A binder for this MoaD/ThiS family protein from Thermoprotei faces a mixed surface: strands carrying leucine, isoleucine and valine, with lysine, arginine and glutamate close by. The chemical problem is to cover the nonpolar side chains while leaving charges and backbone polar groups with a partner or with access to water.

Target sequence: MLSSTARRKSLIEILVLPDRVKHKINTDKIKVKELVERIKGDLESLAILVNGKLVEDPDSTIEKRDKVVVIRQATGGI

Starting binder, a 118-residue nanobody: QVQLVESGGGLVQPGGSLRLSCVDSRSIDSPTLPNWYRQAPGKERELVAALFTDGGAIYADSVKGRFTISRDNAKNTVYLQMRDLKPEDTAVYYCNLLDLDTMEFAPWGQGTQVTVSS

Structure prediction before any mutation:
Amino acid sequence: MLSSTARRKSLIEILVLPDRVKHKINTDKIKVKELVERIKGDLESLAILVNGKLVEDPDSTIEKRDKVVVIRQATGGI
Amino acid sequence: QVQLVESGGGLVQPGGSLRLSCVDSRSIDSPTLPNWYRQAPGKERELVAALFTDGGAIYADSVKGRFTISRDNAKNTVYLQMRDLKPEDTAVYYCNLLDLDTMEFAPWGQGTQVTVSS
């Protein structure tokens, strides 16, 4: 049996600005609030873009084909 | 290969205005996310503005209400309109494009210098 582990994994890639750091999450789906927890941020300090559009609902679902960009705001949590 | 050219910088008095331009010399057919950064001497490059695909934008708190990011797709040009300029806005300004299909950035251009001084 050939190894195929990399091909079958579902990965959600998140690009974080301004640092230009990519995070990878092994899942088919994740909610915005769970994504925020995984990158150790808080929702008030981040702007989350899914396919180029701002998403503010923490219960929104992100899927493996979505293009996710997270922007860290300089002043955070106000 | 995408190549970005910034222009429109210069020396301006406090309270003045400038409009920066960023021309993409090689058109990109995929959707992109324009963004502007700046770097003052001795500081890290910071994000100033990003433009969303639906026309919304986000700005650094230090420039909110004074700067506006926009684009003209017919001219392959991204703009940063700067108003009420302050000495702390002095920096080299860089535009960039994130290609939303590949999730890769264009190479950095040389930037354009903005100097705010009386």
């Amino acid at each position: 049996m050939l190894s195929s582990t990399a091909r079958r994994k579902s990965l959600i890639e998140i690009l974080v600005l301004p640092d230009r750091v990519k995070h990878k999450i092994n899942t088919d789906k994740i909610k915005v609030k769970e994504l925020v927890e995984r990158i150790k941020g808080d929702l008030e300090s981040l702007a989350i873009l899914v396919n180029g559009k701002l998403v503010e609902d923490p219960d929104s679902t992100i899927e493996k084909r979505d293009k996710v960009v997270v922007i860290r705001q300089a002043t955070g949590g106000i | 290969q995408v190549q970005l050219v910034e222009s429109g910088g210069g020396l301006v008095q406090p309270g003045g205005s400038l409009r920066l331009s960023c021309v993409d010399s090689r058109s990109i057919d995929s959707p992109t996310l324009p963004n502007w950064y700046r770097q003052a001497p001795g500081k890290e490059r910071e994000l100033v503005a990003a433009l969303f695909t639906d026309g919304g934008a986000i700005y650094a708190d230090s420039v909110k209400g004074r700067f506006t990011i926009s684009r003209d797709n017919a001219k392959n040009t991204v703009y940063l309109q700067m108003r009420d300029l302050k000495p702390e806005d002095t920096a080299v300004y860089y535009c960039n494009l994130l290609d939303l299909d590949t999730m890769e950035f264009a190479p950095w251009g040389q930037g354009t210098q903005v100097t705010v001084s009386s």

All structures and binding outcomes here are computed rather than measured. Numbering is sequential along each chain and follows no antibody scheme. Replacements are always in the binder, and each variant is compared with the parent sequence, the best design up to that point.

## Variant 1: positions 98 and 101

In CDR3, L98 rests on target L15, and the D101 backbone hydrogen-bonds to target K67. What is modeled is L to M at position 98 with D to R at position 101, and it appears to impair binding.

Both contacts persist and M98 also reaches target V69, but binder F105 loses target L17. That loss, or an arginine placed near a lysine, may be the cost.

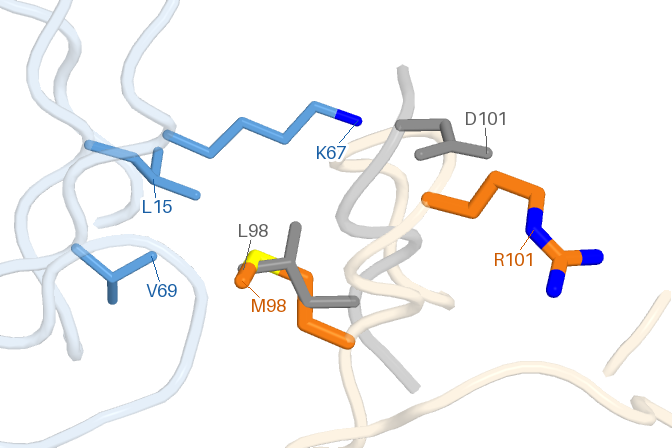
L to M at 98 and D to R at 101 with target L15, K67 and V69, showing old side chains in gray, new ones in orange and target residues in blue. Here and below, any dashes link polar atoms that lie close in one sampled model; some don't hold up in repeat predictions, and the text doesn't count them.

## Variant 2: positions 50 and 54

In CDR2, A50 grazes target I71, and D54 grazes target G52 and K53. Binding is examined for A to E at position 50 with D to W at position 54, and the predicted result is a loss relative to the parent sequence.

W54 lies against target L49 and L54, while E50 only brushes target L17. Despite gains elsewhere, binder F52 loses target L54 and binder T53 loses its backbone pairing with target G52, suggesting that the tryptophan displaces its neighbors.

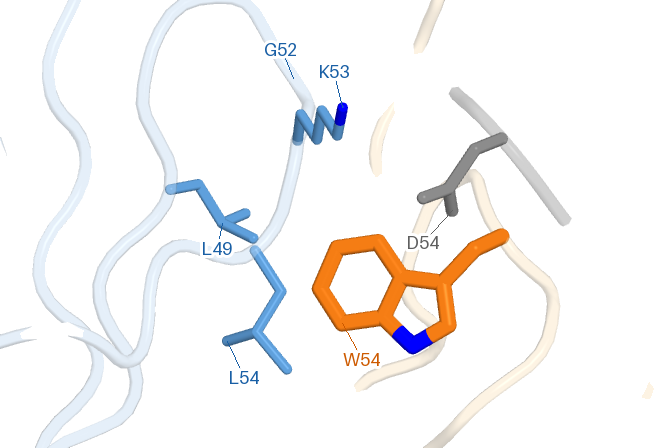
D to W at 54 with target L49, G52, K53 and L54.

## Variant 3: positions 100 and 105

L100 skims target G52, K67 and V69, while F105 lies against target L15, L17 and R20. Once L to Q at position 100 and F to R at position 105 are introduced, the nanobody becomes a far weaker binder in the prediction.

No reliable bound arrangement emerges, so the new contacts are unknown. Plausibly, these polar side chains cover the target's leucines poorly, and the arginine repels target R20.

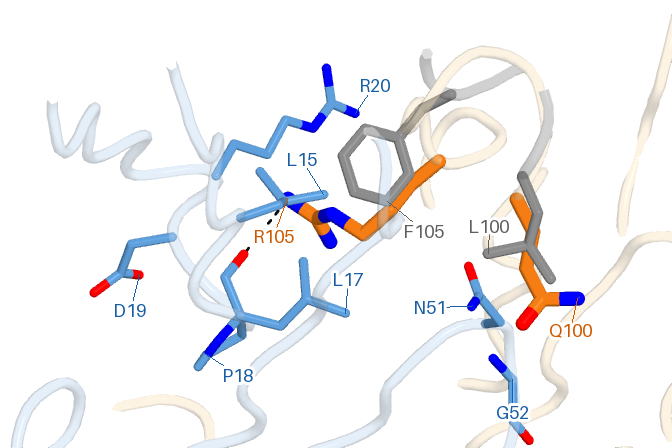
F to R at 105 and L to Q at 100 with target residues including L15, L17, R20 and G52.

## Variant 4: positions 53 and 105

T53 hydrogen-bonds to the backbone of target G52, and F105 covers target L15, L17 and R20. Predicted affinity after T to D at position 53 and F to S at position 105 stands below that of the parent sequence.

D53 keeps the backbone pairing but lacks threonine's additional hydrogen bond. S105 hydrogen-bonds to target R20, probably a poor exchange for the ring's nonpolar contact.

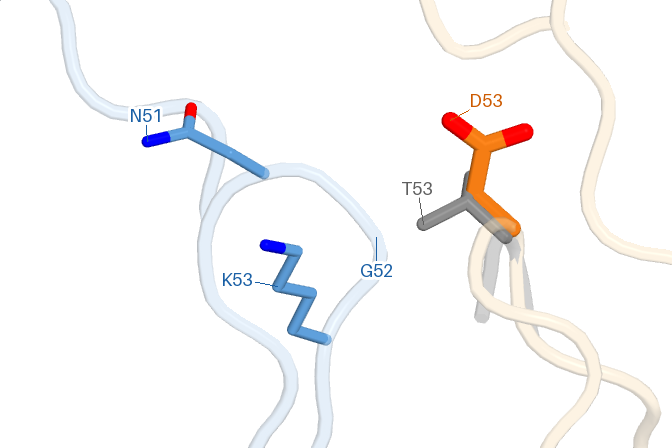
T to D at 53 with target N51, G52 and K53.

## Variant 5: positions 52 and 100

Binder F52 sits on target L49 and L54, while L100 makes only glancing contact. The model here carries F to I at position 52 and L to F at position 100, and binding appears impaired.

F100 meets target L49, G52 and V69, but I52 retains only target L49. The added contact may not repay the loss of the ring at 52.

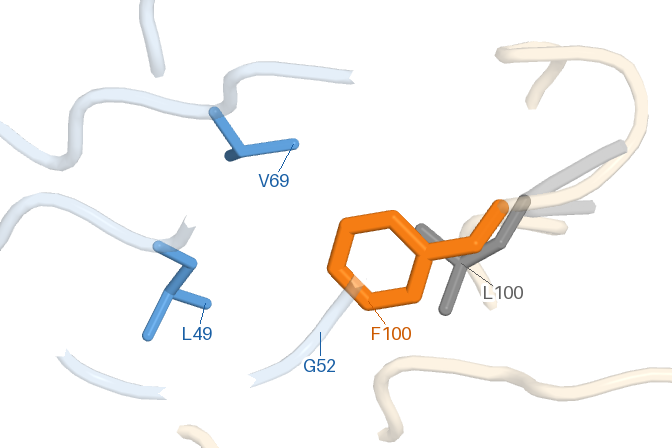
L to F at 100 with target L49, G52 and V69.

## Variant 6: positions 50 and 54

A50 just reaches target I71, as D54 does target G52 and K53. Binding is examined for A to I at position 50 with D to G at position 54, and the computed result is a gain. Both replacements enter the parent sequence.

I50 brushes target L17 and I71, G54 has no lasting contact, and binder Y37 gains a hydrogen bond to the backbone of target P18. These contacts explain little; glycine may relax the CDR2 turn, or isoleucine may fill space better.

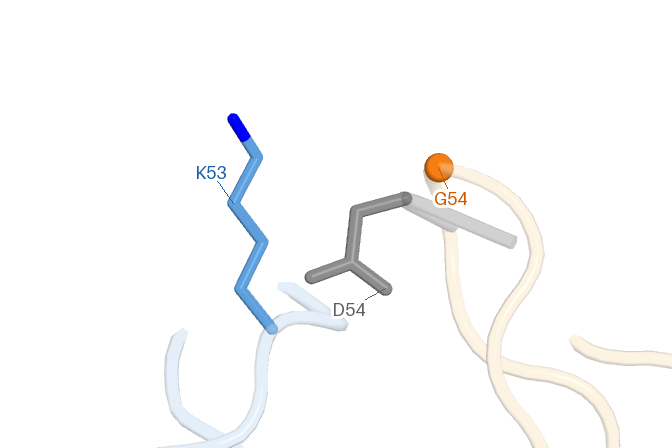
D to G at 54 with target K53.

## Variant 7: positions 53 and 103

T53 pairs with target G52; M103 touches target L15 and K67 and bonds through its backbone to target K22. Once T to Y at position 53 and M to L at position 103 are introduced, the nanobody is predicted to bind more tightly. Both are carried forward.

Y53 keeps the backbone pairing and adds target K53. L103 contacts target E13, L15 and K67, and binder T102 now supplies the bond to K22. A ring against lysine's carbon chain, or the lower flexibility of leucine, could each help.

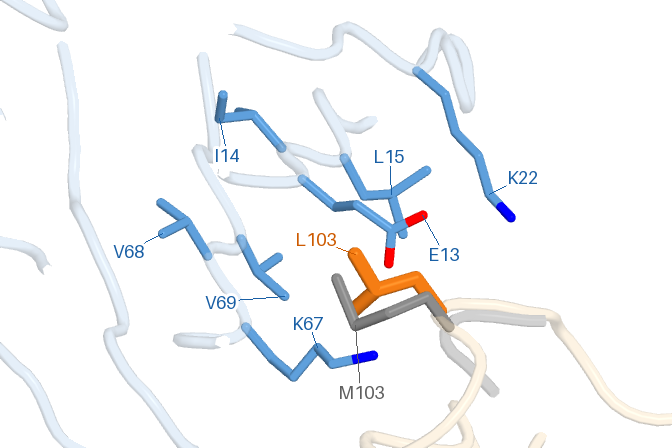
M to L at 103 with target residues including E13, L15, K22 and K67.

## Variant 8: positions 33 and 102

L33, in CDR1, rests on target G52, and the T102 backbone bonds to target K22. Computed affinity after L to A at position 33 and T to R at position 102 stands far below that of the parent sequence.

R102 keeps its bond, but A33 makes no stable contact. Binder Y53 loses target G52, and binder F52 loses target L54. Leucine may brace CDR2, although arginine near target K22 could also hurt.

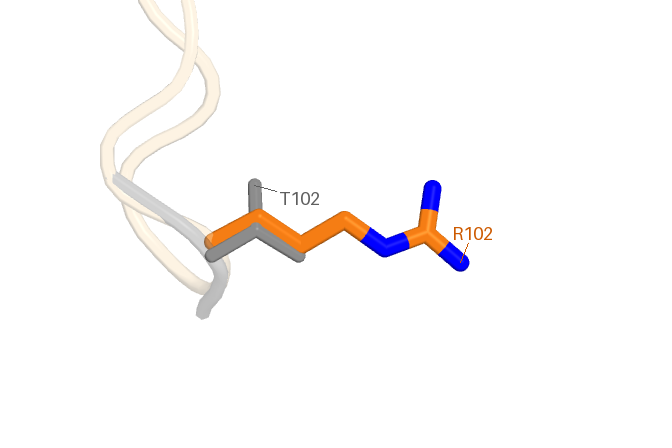
T to R at 102, with no target residue near enough to draw.

## Variant 9: positions 33 and 103

L33 touches target G52, and L103 touches target E13, L15 and K67. What is modeled is L to A at both positions 33 and 103, and it appears to impair binding severely.

The prediction yields no dependable complex to inspect. Shortening both leucines presumably removes nonpolar support from two parts of the interface.

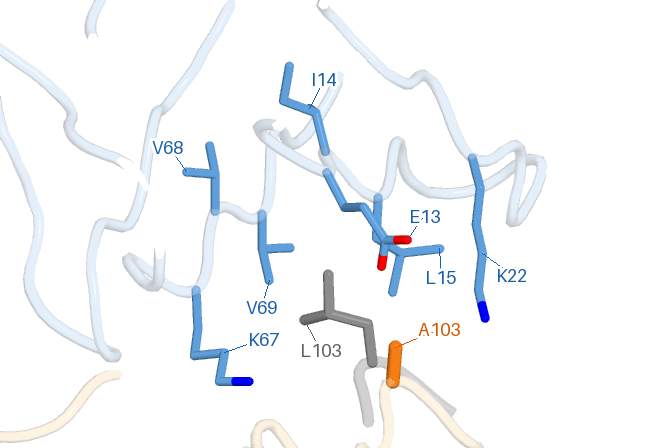
L to A at 103 with target residues including E13, L15 and K67.

## Variant 10: positions 101 and 103

The D101 backbone bonds to target K67, and L103 lies among target E13, L15 and K67. For D to W at position 101 with L to E at position 103, the predicted result is a loss of binding relative to the parent sequence.

W101 preserves the backbone bond. E103 hydrogen-bonds to target K22 and V68 but brings its charge close to target E13, making repulsion a likely cause.

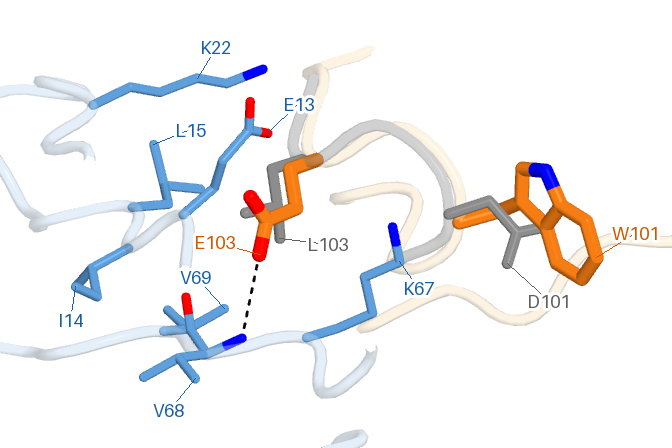
L to E at 103 and D to W at 101 with target residues including E13, K22, K67 and V68.

## Variant 11: positions 58 and 101

I58 contacts target A47 and I71, and D101 bonds to target K67. Once I to V at position 58 and D to E at position 101 are introduced, predicted binding is neither clearly tighter nor weaker. The parent sequence stays.

V58 loses target A47, but binder I50 settles onto target I71, perhaps compensating. E101 conserves both the charge and the backbone bond.

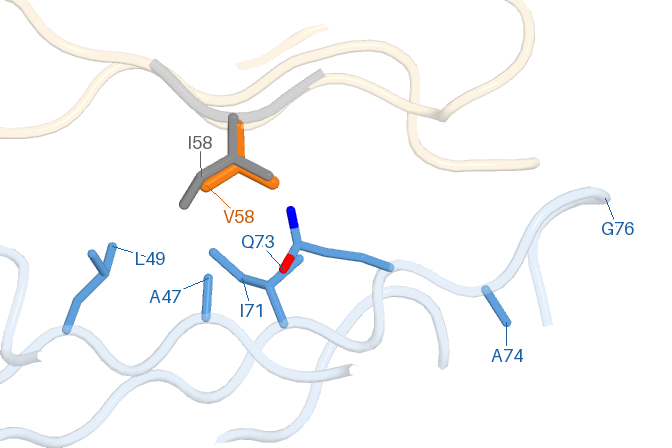
I to V at 58 with target residues including A47 and I71.

## Variant 12: positions 33 and 103

L33 meets target G52, and L103 meets target E13, L15 and K67. Modeled affinity after L to M at position 33 and L to Y at position 103 stands below that of the parent sequence.

M33 moves to target L49 and V69, and Y103 adds hydrogen bonds to the backbone of target E13 and V68. The binder shifts, giving up contacts with target K53, A47 and K22, so accommodating the longer side chains may compromise the fit elsewhere.

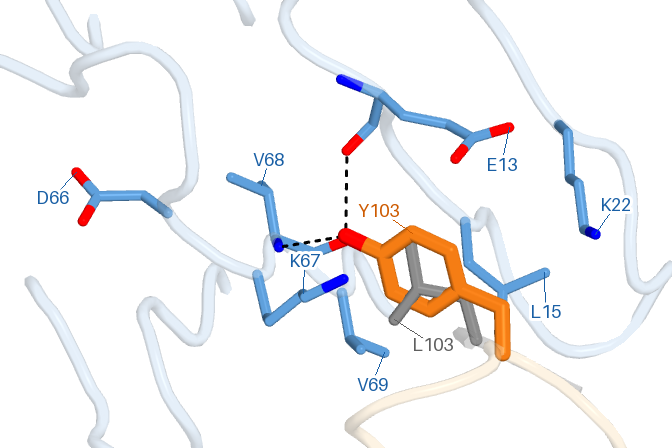
L to Y at 103 with target residues including E13, L15, K67 and V68.

## Variant 13: positions 33 and 103

Again L33 starts on target G52, and L103 on target E13, L15 and K67. What is modeled is L to E at position 33 with L to I at position 103, and it appears to impair binding greatly.

I103 holds target L15, K22 and K67, but E33 hardly reaches the target, and binder Y53 loses target G52 and K53. A carboxylate probably cannot replace leucine as a support for CDR2, though its effect is not isolated.

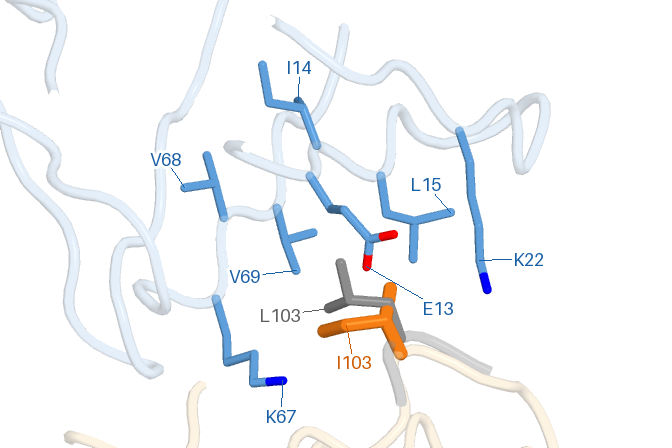
L to I at 103 with target residues including L15, K22 and K67.

## Variant 14: positions 52 and 101

Binder F52 covers target L49 and L54, and D101 bonds to target K67. Binding is examined for F to Y at position 52 with D to Y at position 101, and the predicted result is approximate parity. Neither replacement is kept.

Both tyrosines reproduce the old contacts, probably because position 52 retains a ring and position 101 bonds through its backbone.

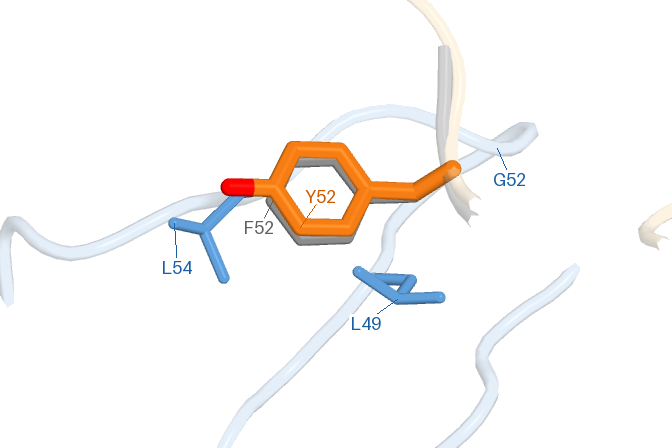
F to Y at 52 with target L49, G52 and L54.

## Variant 15: positions 53 and 103

Binder Y53 lies on target G52 and K53, and L103 on target E13, L15 and K67. Once Y to V at position 53 and L to F at position 103 are introduced, the nanobody is expected to bind more weakly.

V53 keeps the same partners, and F103 additionally reaches target I14, V68 and V69. However, binder L98 loses target V69. The ring may crowd that neighbor, or valine may cover less surface than tyrosine.

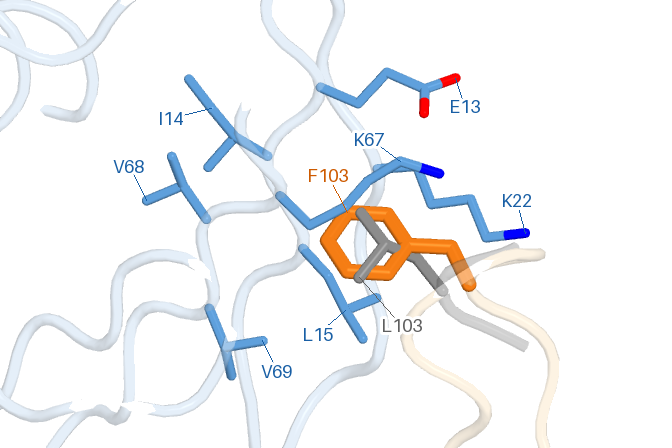
L to F at 103 with target residues including I14, L15, V68 and V69.

## Variant 16: positions 100 and 102

L100 now rests on target G52, and the T102 backbone bonds to target K22. Predicted affinity after L to Y at position 100 and T to E at position 102 stands below that of the parent sequence.

E102 keeps the bond, while Y100 contacts target N51 instead of G52. An aromatic ring may fit poorly here, but the contacts give no clear explanation.

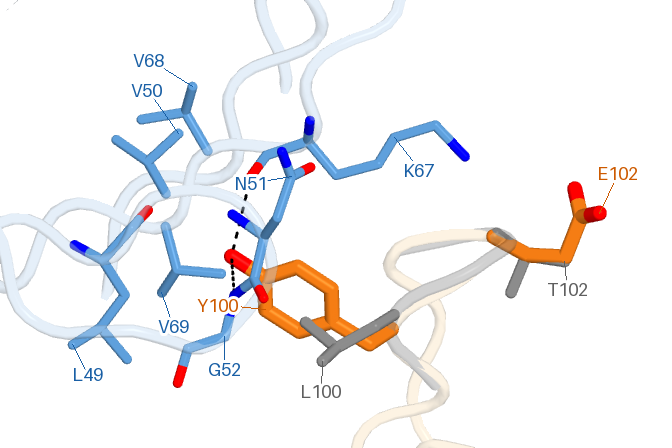
L to Y at 100 and T to E at 102 with target residues including N51, G52 and K67.

## Variant 17: positions 103 and 105

L103 contacts target E13, L15 and K67, and F105 contacts target L17 and R20. The model carries L to E at position 103 and F to L at position 105, and binding appears strongly impaired.

E103 again approaches target E13, and L105 retains only target R20. Charge repulsion and reduced nonpolar contact probably add together.

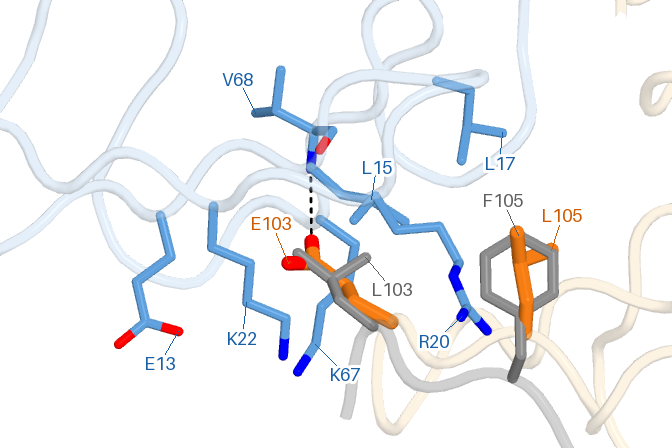
L to E at 103 and F to L at 105 with target residues including E13, L15, L17 and R20.

## The resulting design

The best design overall is variant 7: QVQLVESGGGLVQPGGSLRLSCVDSRSIDSPTLPNWYRQAPGKERELVAILFYGGGAIYADSVKGRFTISRDNAKNTVYLQMRDLKPEDTAVYYCNLLDLDTLEFAPWGQGTQVTVSS

It carries I50, Y53, G54 and L103 and is predicted to bind far better than the start, with moderate confidence in the modeled interface. These replacements arrive in pairs, so none earns individual credit.

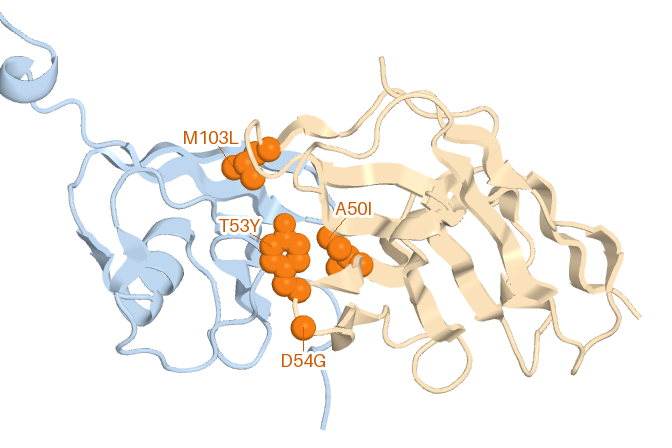
The final complex, with the target in pale blue, the binder in pale orange and side chains that differ from the start as orange spheres.

## What the predictions favor

Around target L49 and G52 to L54, the predictions favor an aromatic residue, F or Y, at binder position 52, followed by tyrosine and glycine, with the backbone of 53 paired to target G52. Leucines at binder positions 33 and 100 touch the same glycine. Near target I71, the favored binder residues are aliphatic: I at 50, and I or V at 58.

Along target E13 to K22, the predictions favor leucines at binder positions 98 and 103 and phenylalanine at 105. Binder E104 forms a salt bridge with target K22, and framework residues Y37, L47 and W108 cover target L17, P18 and R20 between them. Binder positions 101 and 102 bond through their backbones, and 101 appears to accept D, E or Y.

The changes to avoid, all inferred from paired replacements, are shrinking or charging binder positions 33, 103 and 105, especially with an acid beside target E13, and adding large rings at 54, 100 or 103. In these models, extra contacts from a bigger side chain often come with the loss of a neighbor's.